The target is the addiction module toxin RelE.

Target sequence: MKYKILFHPQAAREVEKLDNRVKLLVFKQIKKLSLTPGLGHELGNKQGFDLSGYRKIYADKKKLRIIYKFADETIFVQIIAVGKRESMEVYKKAAKRRE

Starting minibinder sequence: QLDPALAARQIRRYLREPIADGPRDPPALALQVLLRVIFLDRPGAGSDSADDDDDDSPENRRLLRDYLIAKRIFRRVLRAVRAEQ

Computed backbone of the complex, before any changes:
């Protein structure tokens, strides 16, 4: 069964800022999540941020990190944050966007 | 491959659906709707290919074209729906 894809408002803004070609590479990874949301690596209480319940995958030759969560009960995936892999800012943003 | 008339009808339908816990923010709403039209709810799209980082494939060029077309249709349909209330 396919999962519905939802975006946190600030994650949508982060995606909208991307060049269209890069944006579509992000979309291709998000389609994978709609089919197999367990693909990403679980994030826990590490790297100084509370990221429990979140997962990550990469896009654009691993230059971008996509932080997301999903729930089997609702059959949706929520994209929480999108940012450069080289920066810890995406983790900080994702932690602030809880709930 | 994108059918503009079908896309417009899909967008109208999706804009009327209740989205539990979904944001009403225009960029998030637009992305959620456009992804469904060009990708997620498209019949016969099949499984995702293994070309996850290839940005110069024929599939990616077609997807980009479809995305740009669907964005134009989305803006037109959204404007019309808002005028109807």
């Amino acid at each position: 069964m396919k999962y519905k894809i939802l975006f946190h408002p600030q994650a949508a803004r982060e995606v909208e800022k991307l060049d269209n070609r890069v944006k579509l590479l992000v979309f291709k990874q998000i389609k994978k999540l709609s089919l197999t949301p367990g693909l990403g690596h679980e994030l826990g209480n590490k790297q100084g941020f509370d990221l429990s319940g979140y997962r990550k995958i990469y896009a654009d030759k691993k230059k971008l990190r996509i932080i997301y969560k999903f729930a089997d009960e609702t059959i949706f995936v929520q994209i929480i944050a999108v940012g450069k892999r080289e920066s810890m800012e995406v983790y900080k943003k994702a932690a602030k966007r809880r709930e | 491959q994108l059918d503009p008339a079908l896309a417009a009808r899909q967008i109208r339908r999706y804009l009327r659906e209740p989205i539990a816990d979904g944001p009403r923010d225009p960029p998030a709403l637009a992305l959620q709707v456009l992804l469904r039209v060009i990708f997620l709810d498209r019949p016969g799209a099949g499984s995702d290919s293994a070309d996850d980082d290839d940005d110069d494939s024929p599939e990616n060029r077609r997807l980009l074209r479809d995305y740009l077309i669907a964005k134009r249709i989305f803006r037109r349909v959204l404007r019309a729906v808002r005028a109807e209330q």

All structures and binding effects described here are predicted by computation, and none has been measured.

Q: After N to D at position 60, how well does this binder bind?

A: Probably about as well as before. In the binder's third helix, N60 hydrogen bonds to target K28, and the negatively charged aspartate turns that into a salt bridge. The charge brings no evident advantage, so the starting design remains the incumbent, the design on which the next variant is built.

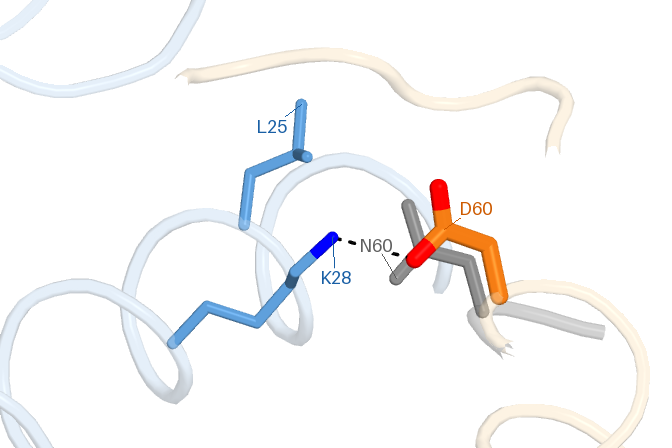
N to D at binder position 60, with the old side chain in gray, the new one in orange, and target L25 and K28 in blue. Each close-up shows one of several predicted models, with close polar atoms joined by dashes; the text goes by what most predictions agree on, which may be fewer bonds.

Q: How does D to E at position 52 affect the binder's recognition of the target?

A: Predicted recognition is essentially the same. Either acid in this loop forms a salt bridge with target K32, and the longer glutamate also rests against that lysine. The shared charge may matter more than the length. The edit is not kept.

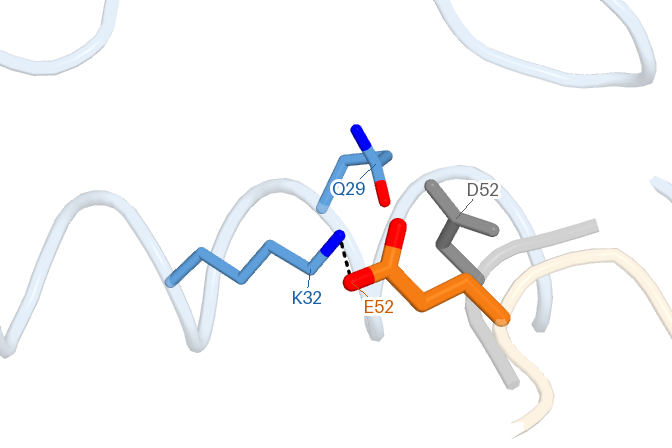
D to E at binder position 52, with target Q29 and K32.

Q: Does A to I at position 45 leave the binder's affinity intact?

A: Yes, predicted affinity is intact. The loop alanine only grazes target K31, whereas I45 makes a backbone hydrogen bond to it, as do binder F39 and R42. These additions bring no clear benefit, and the incumbent stands.

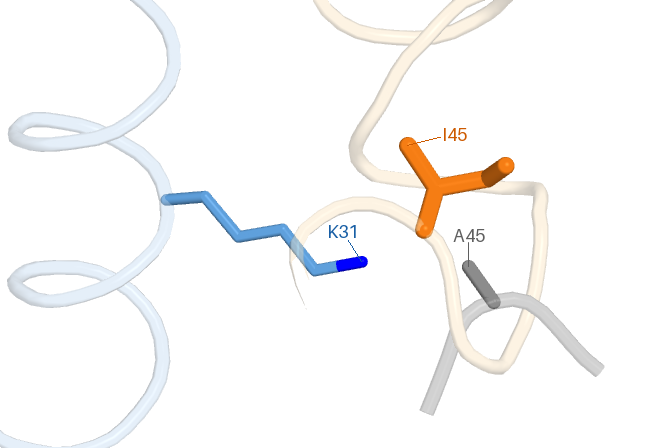
A to I at binder position 45, with target K31 and the old binder laid onto the new pose.

Q: Does the variant with A to K at position 28 hold onto the target as well as before?

A: Yes, it is expected to hold just as well. This alanine in the second helix lies at the edge of target F7, P9 and A12. Lysine reaches F7 more fully, while binder F39 loses contact with target K31. The edit is set aside.

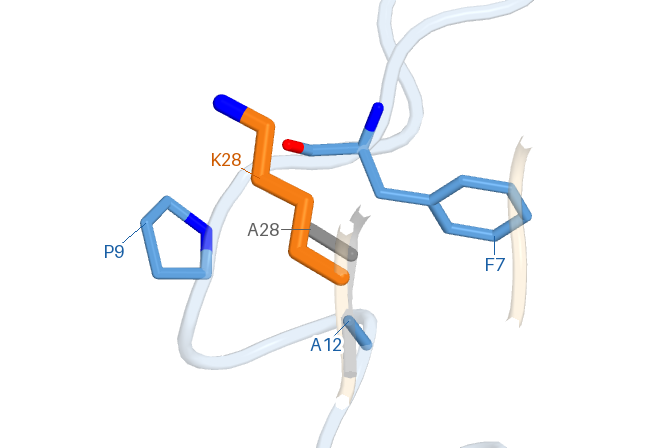
A to K at binder position 28, with target F7, P9 and A12.

Q: Would ordering Q to N at position 32 give me a better binder than I have now?

A: No, it is predicted to be a worse binder. From the second helix, Q32 lies against target L6 and F7 and hydrogen bonds to the F7 backbone. Asparagine still touches F7 but loses both L6 and the bond, probably because its side chain is one carbon too short. Glutamine stays.

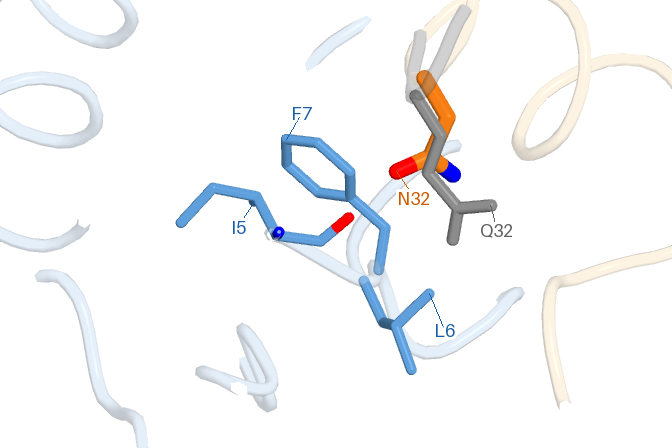
Q to N at binder position 32, with target I5, L6 and F7.

Q: After L to F at position 31 and Q to I at position 32, how well does this binder bind?

A: Probably less well than before. In the second helix, F31 keeps leucine's contacts with target F7, A12, V15, E16 and F27, and adds K23. I32 has no polar side chain, and it loses target L6 and the hydrogen bond to the F7 backbone. That echoes the previous variant, though the setback cannot be assigned to either edit alone. Neither is kept.

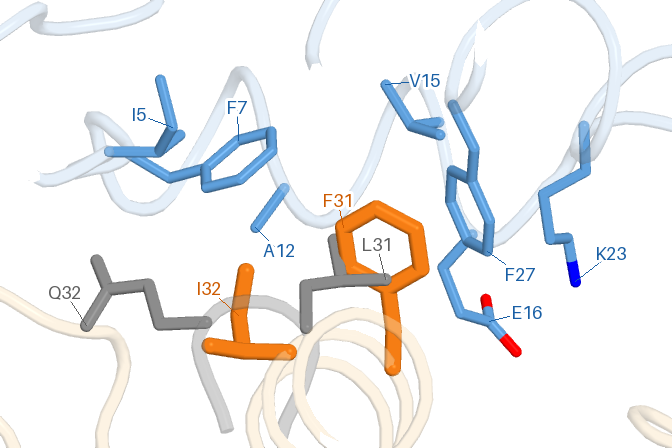
L to F at binder position 31 and Q to I at position 32, with target I5, F7, A12, V15, E16, K23 and F27.

Q: What does P to H at position 27 do to recognition of the target?

A: Modelled recognition looks much the same. The proline, in the second helix, only brushes target A12 and E16. Histidine settles against target R13 and E16 and hydrogen bonds to the latter, but that bond may merely replace bonds to water. The incumbent is unchanged.

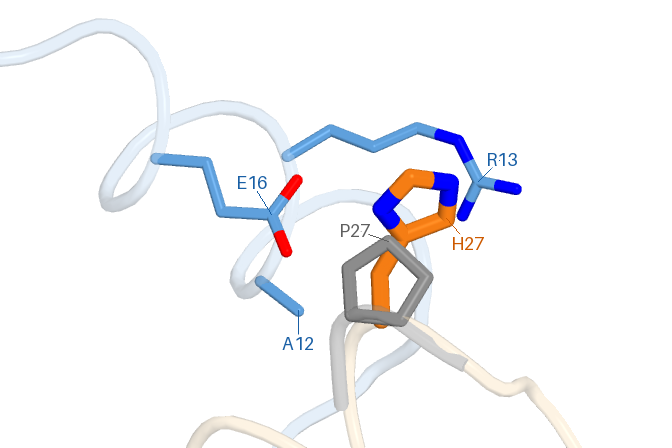
P to H at binder position 27, with target A12, R13 and E16.

Q: Is the binder's affinity preserved after D to S at position 48?

A: Yes, computed affinity is preserved. Neither residue makes lasting contact with the target from this loop position, so there appears to be little to gain or lose. This variant does not replace the incumbent.

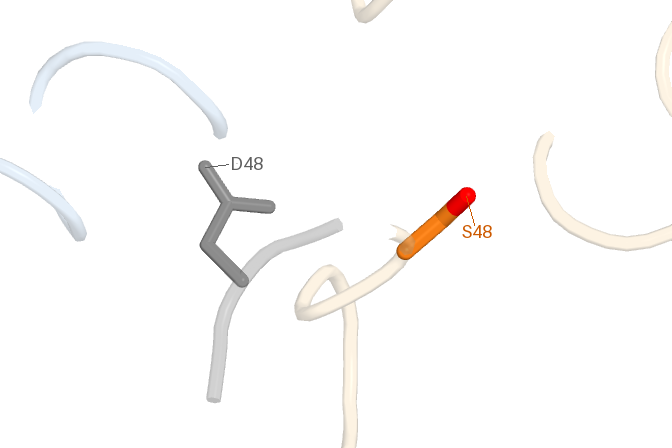
D to S at binder position 48, with the old binder laid onto the new pose and no target residue close enough to draw.

Q: Does the variant with F to L at position 39 still hold onto the target as well?

A: Yes, and it is predicted to hold even better. Both residues reach from the second helix to target F27, K28 and K31, and binder L63 now also meets target K28. The smaller leucine may fit more comfortably among the aromatic ring and the lysines' hydrocarbon stems, although its unchanged partners do not establish why. This variant becomes the incumbent.

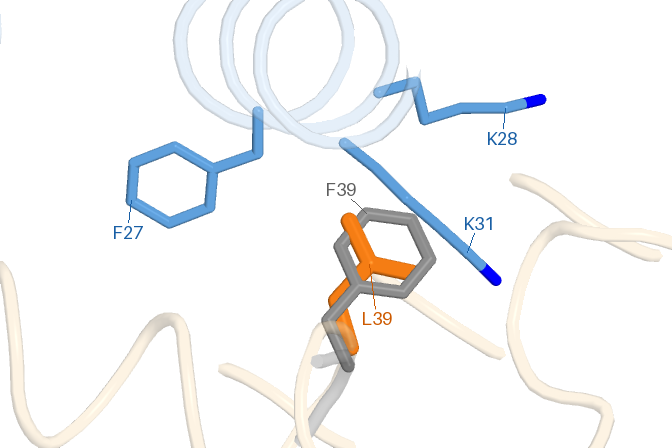
F to L at binder position 39, with target F27, K28 and K31.

Q: Would I get a better binder by ordering L to Q at position 39?

A: No, the prediction is a far worse binder. Glutamine keeps no steady hold on target F27, K28 or K31. The binder shifts, and its L40 loses target K2 and I5 while gaining K28. Since leucine and phenylalanine both engage this patch, it probably needs a nonpolar partner. L39 stays.

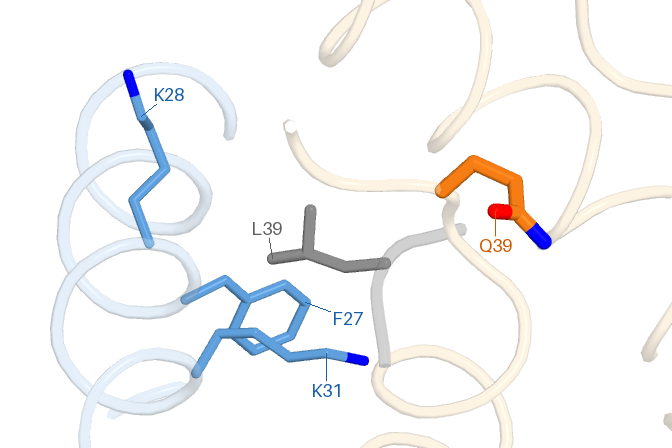
L to Q at binder position 39, with target F27, K28 and K31.

Q: After D to E at position 21, how well does the binder bind?

A: Probably about as well as the incumbent. The loop aspartate skims target L6, while the longer glutamate leans on target F76. Elsewhere, binder Y67 loses a hydrogen bond to target K23. The changes may be minor or may cancel, and the edit is dropped.

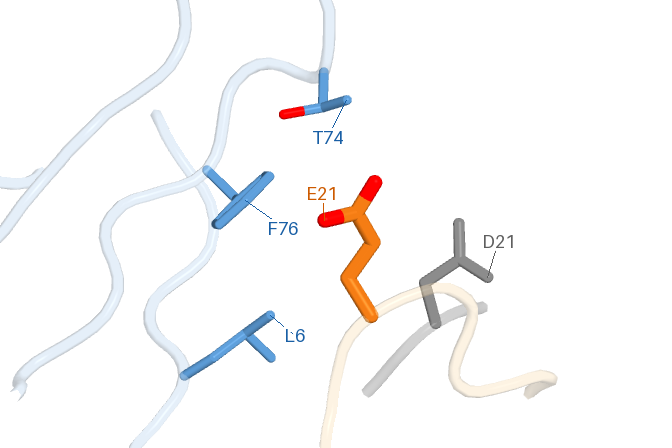
D to E at binder position 21, with target L6, T74 and F76.

Q: Could you help me understand how P to I at position 27 affects recognition of the target?

A: Recognition is predicted to improve. Where proline scarcely reaches target A12, isoleucine nestles against A12, R13 and E16 on a target helix. Its branched hydrocarbon may suit the alanine and the nonpolar stems of the charged residues better than the polar histidine does. I27 joins L39 in the incumbent.

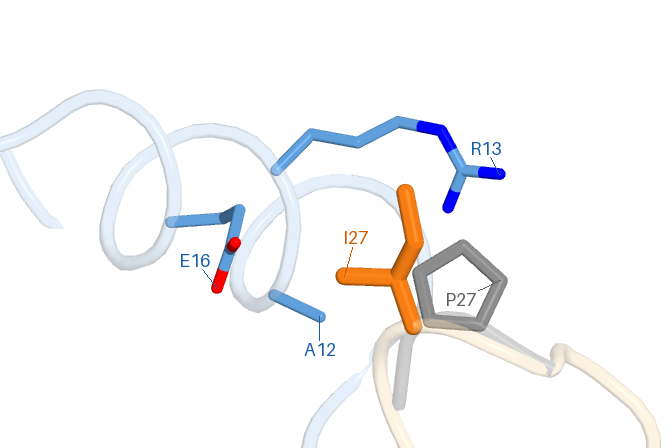
P to I at binder position 27, with target A12, R13 and E16.

Q: Does L to K at position 35 leave the binder's affinity intact?

A: No, predicted affinity drops sharply. L35, in the second helix, sits against the hydrophobic target residues I5, F7 and F27. Lysine loses F7, and binder Q32 gives up both target L6 and its hydrogen bond to the F7 backbone. Placing a charge in this oily patch is probably costly and appears to disturb the neighbouring contacts. Leucine is retained.

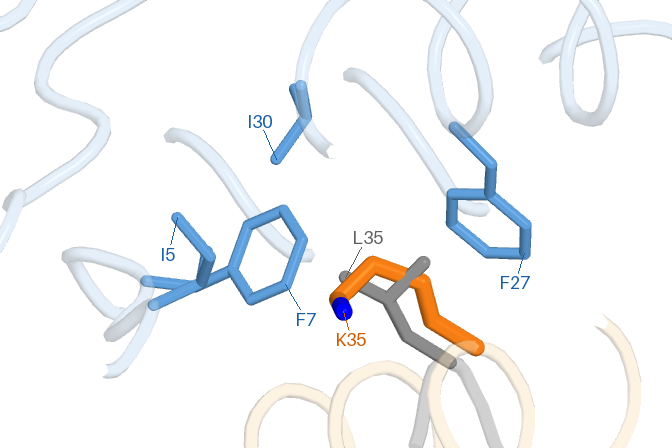
L to K at binder position 35, with target I5, F7, F27 and I30.

Q: With L to G at position 31, does the binder hold on as well as before?

A: Yes, just as well in the prediction. Leucine contacts target F7, A12, V15 and F27, whereas glycine has only a marginal approach to F7 and F27. The contacts do not explain why removing so much side chain costs so little. The incumbent keeps L31.

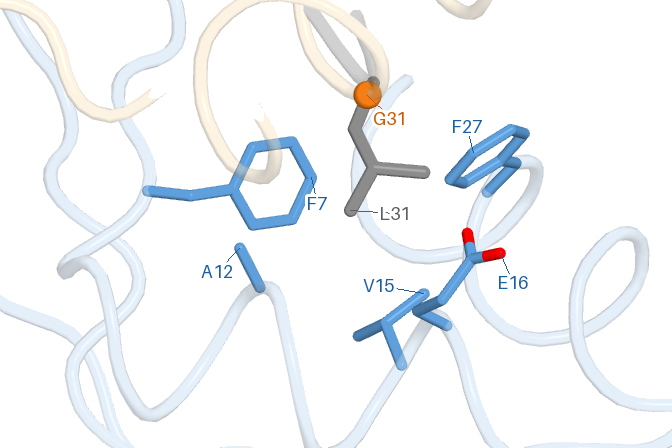
L to G at binder position 31, with target F7, A12, V15, E16 and F27.

Q: Would ordering D to S at position 48 together with D to P at position 55 give me a better binder?

A: Yes, it is predicted to be a better binder. Both positions lie in a loop. S48 only grazes target K28, while P55 trades a salt bridge with target R21 for close packing against it and stays on target L25. Nearby, binder D51 gains a salt bridge with target K28 and binder D52 a hydrogen bond to target Q29, though some contacts elsewhere are lost. Proline may steady the loop, and the serine's earlier lack of effect points toward position 55, but proline is not tested alone. Both edits enter the incumbent.

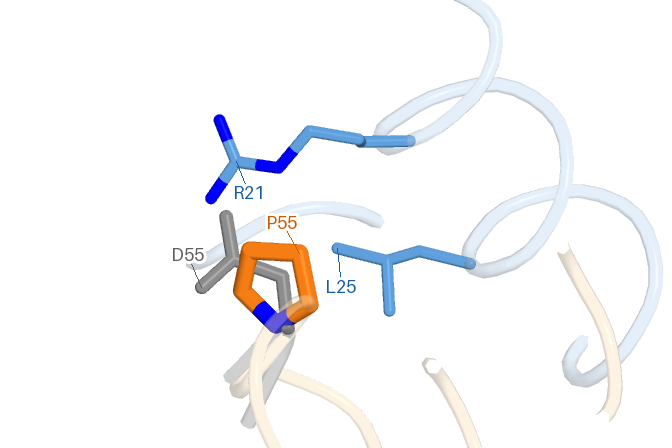
D to P at binder position 55, with target R21 and L25.

Q: After I to A at position 27, how well does this binder bind?

A: Probably about as well as before. Alanine retains only faint contact with target A12, R13 and E16, while binder L64 regains target L24. Packing alone is therefore unlikely to explain isoleucine's earlier gain. Removing proline may contribute, although histidine does that without benefit. I27 stays.

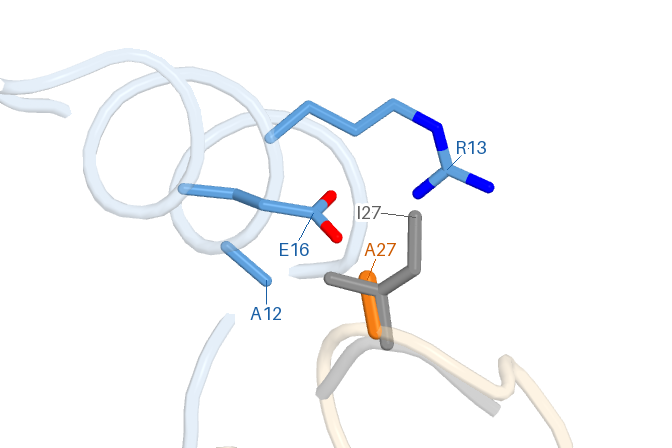
I to A at binder position 27, with target A12, R13 and E16.

Q: What is the effect of Y to F at position 67 on recognition of the target?

A: Predicted recognition is essentially unchanged. From the third helix, either ring lies against target K23, L24 and F27. Removing the hydroxyl costs a hydrogen bond to K23, which appears dispensable. The incumbent keeps tyrosine.

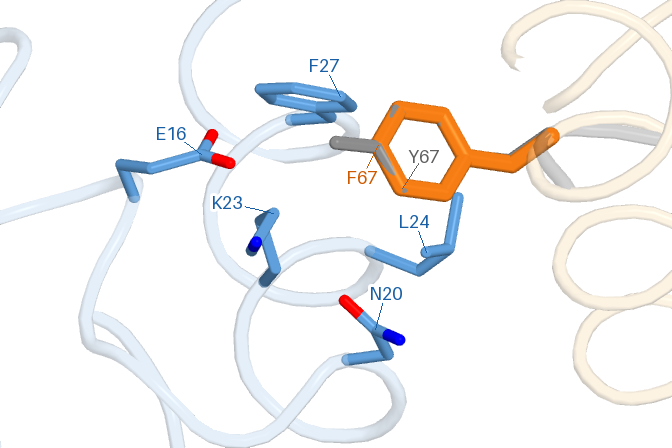
Y to F at binder position 67, with target E16, N20, K23, L24 and F27.

The best design overall carries P to I at position 27, F to L at position 39, D to S at position 48 and D to P at position 55. It is predicted to bind far better than the starting design, and its interface is modelled with confidence.

Final sequence: QLDPALAARQIRRYLREPIADGPRDPIALALQVLLRVILLDRPGAGSSSADDDDPDSPENRRLLRDYLIAKRIFRRVLRAVRAEQ

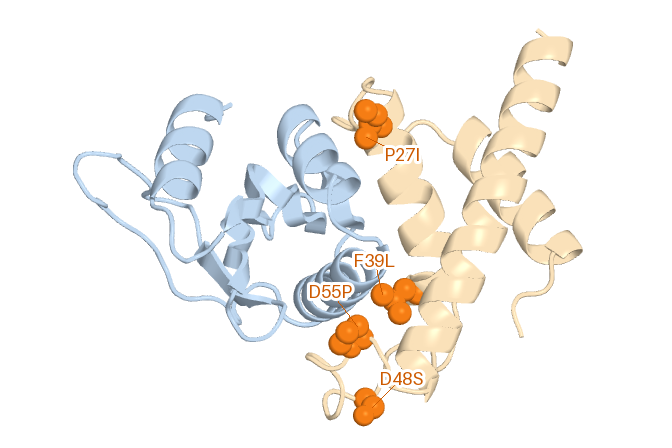
The final complex, with the target in pale blue, the binder in pale orange, and side chains that differ from the start as orange spheres.

Against RelE, the predictions favor a binder helix that presents nonpolar side chains to the surface around target I5, F7 and F27. Leucine is the best residue tried at binder positions 35 and 39. Beside them, position 32 does best with glutamine, which is long enough to hydrogen bond to the backbone of target F7. Position 27 is well served by isoleucine or alanine, position 67 accepts tyrosine or phenylalanine, and position 31 tolerates even glycine.

Around this core, the favored design has proline at binder position 55, introduced along with serine at 48, and acidic residues at 51, 52, 56 and 59 that pair with the target's R21, K28 and K32. Extra polar contacts do not reliably improve predicted binding. The changes to avoid are shortening Q32 or losing its hydrogen bond and, above all, putting a charged residue such as lysine at binder position 35 or a polar one such as glutamine at position 39.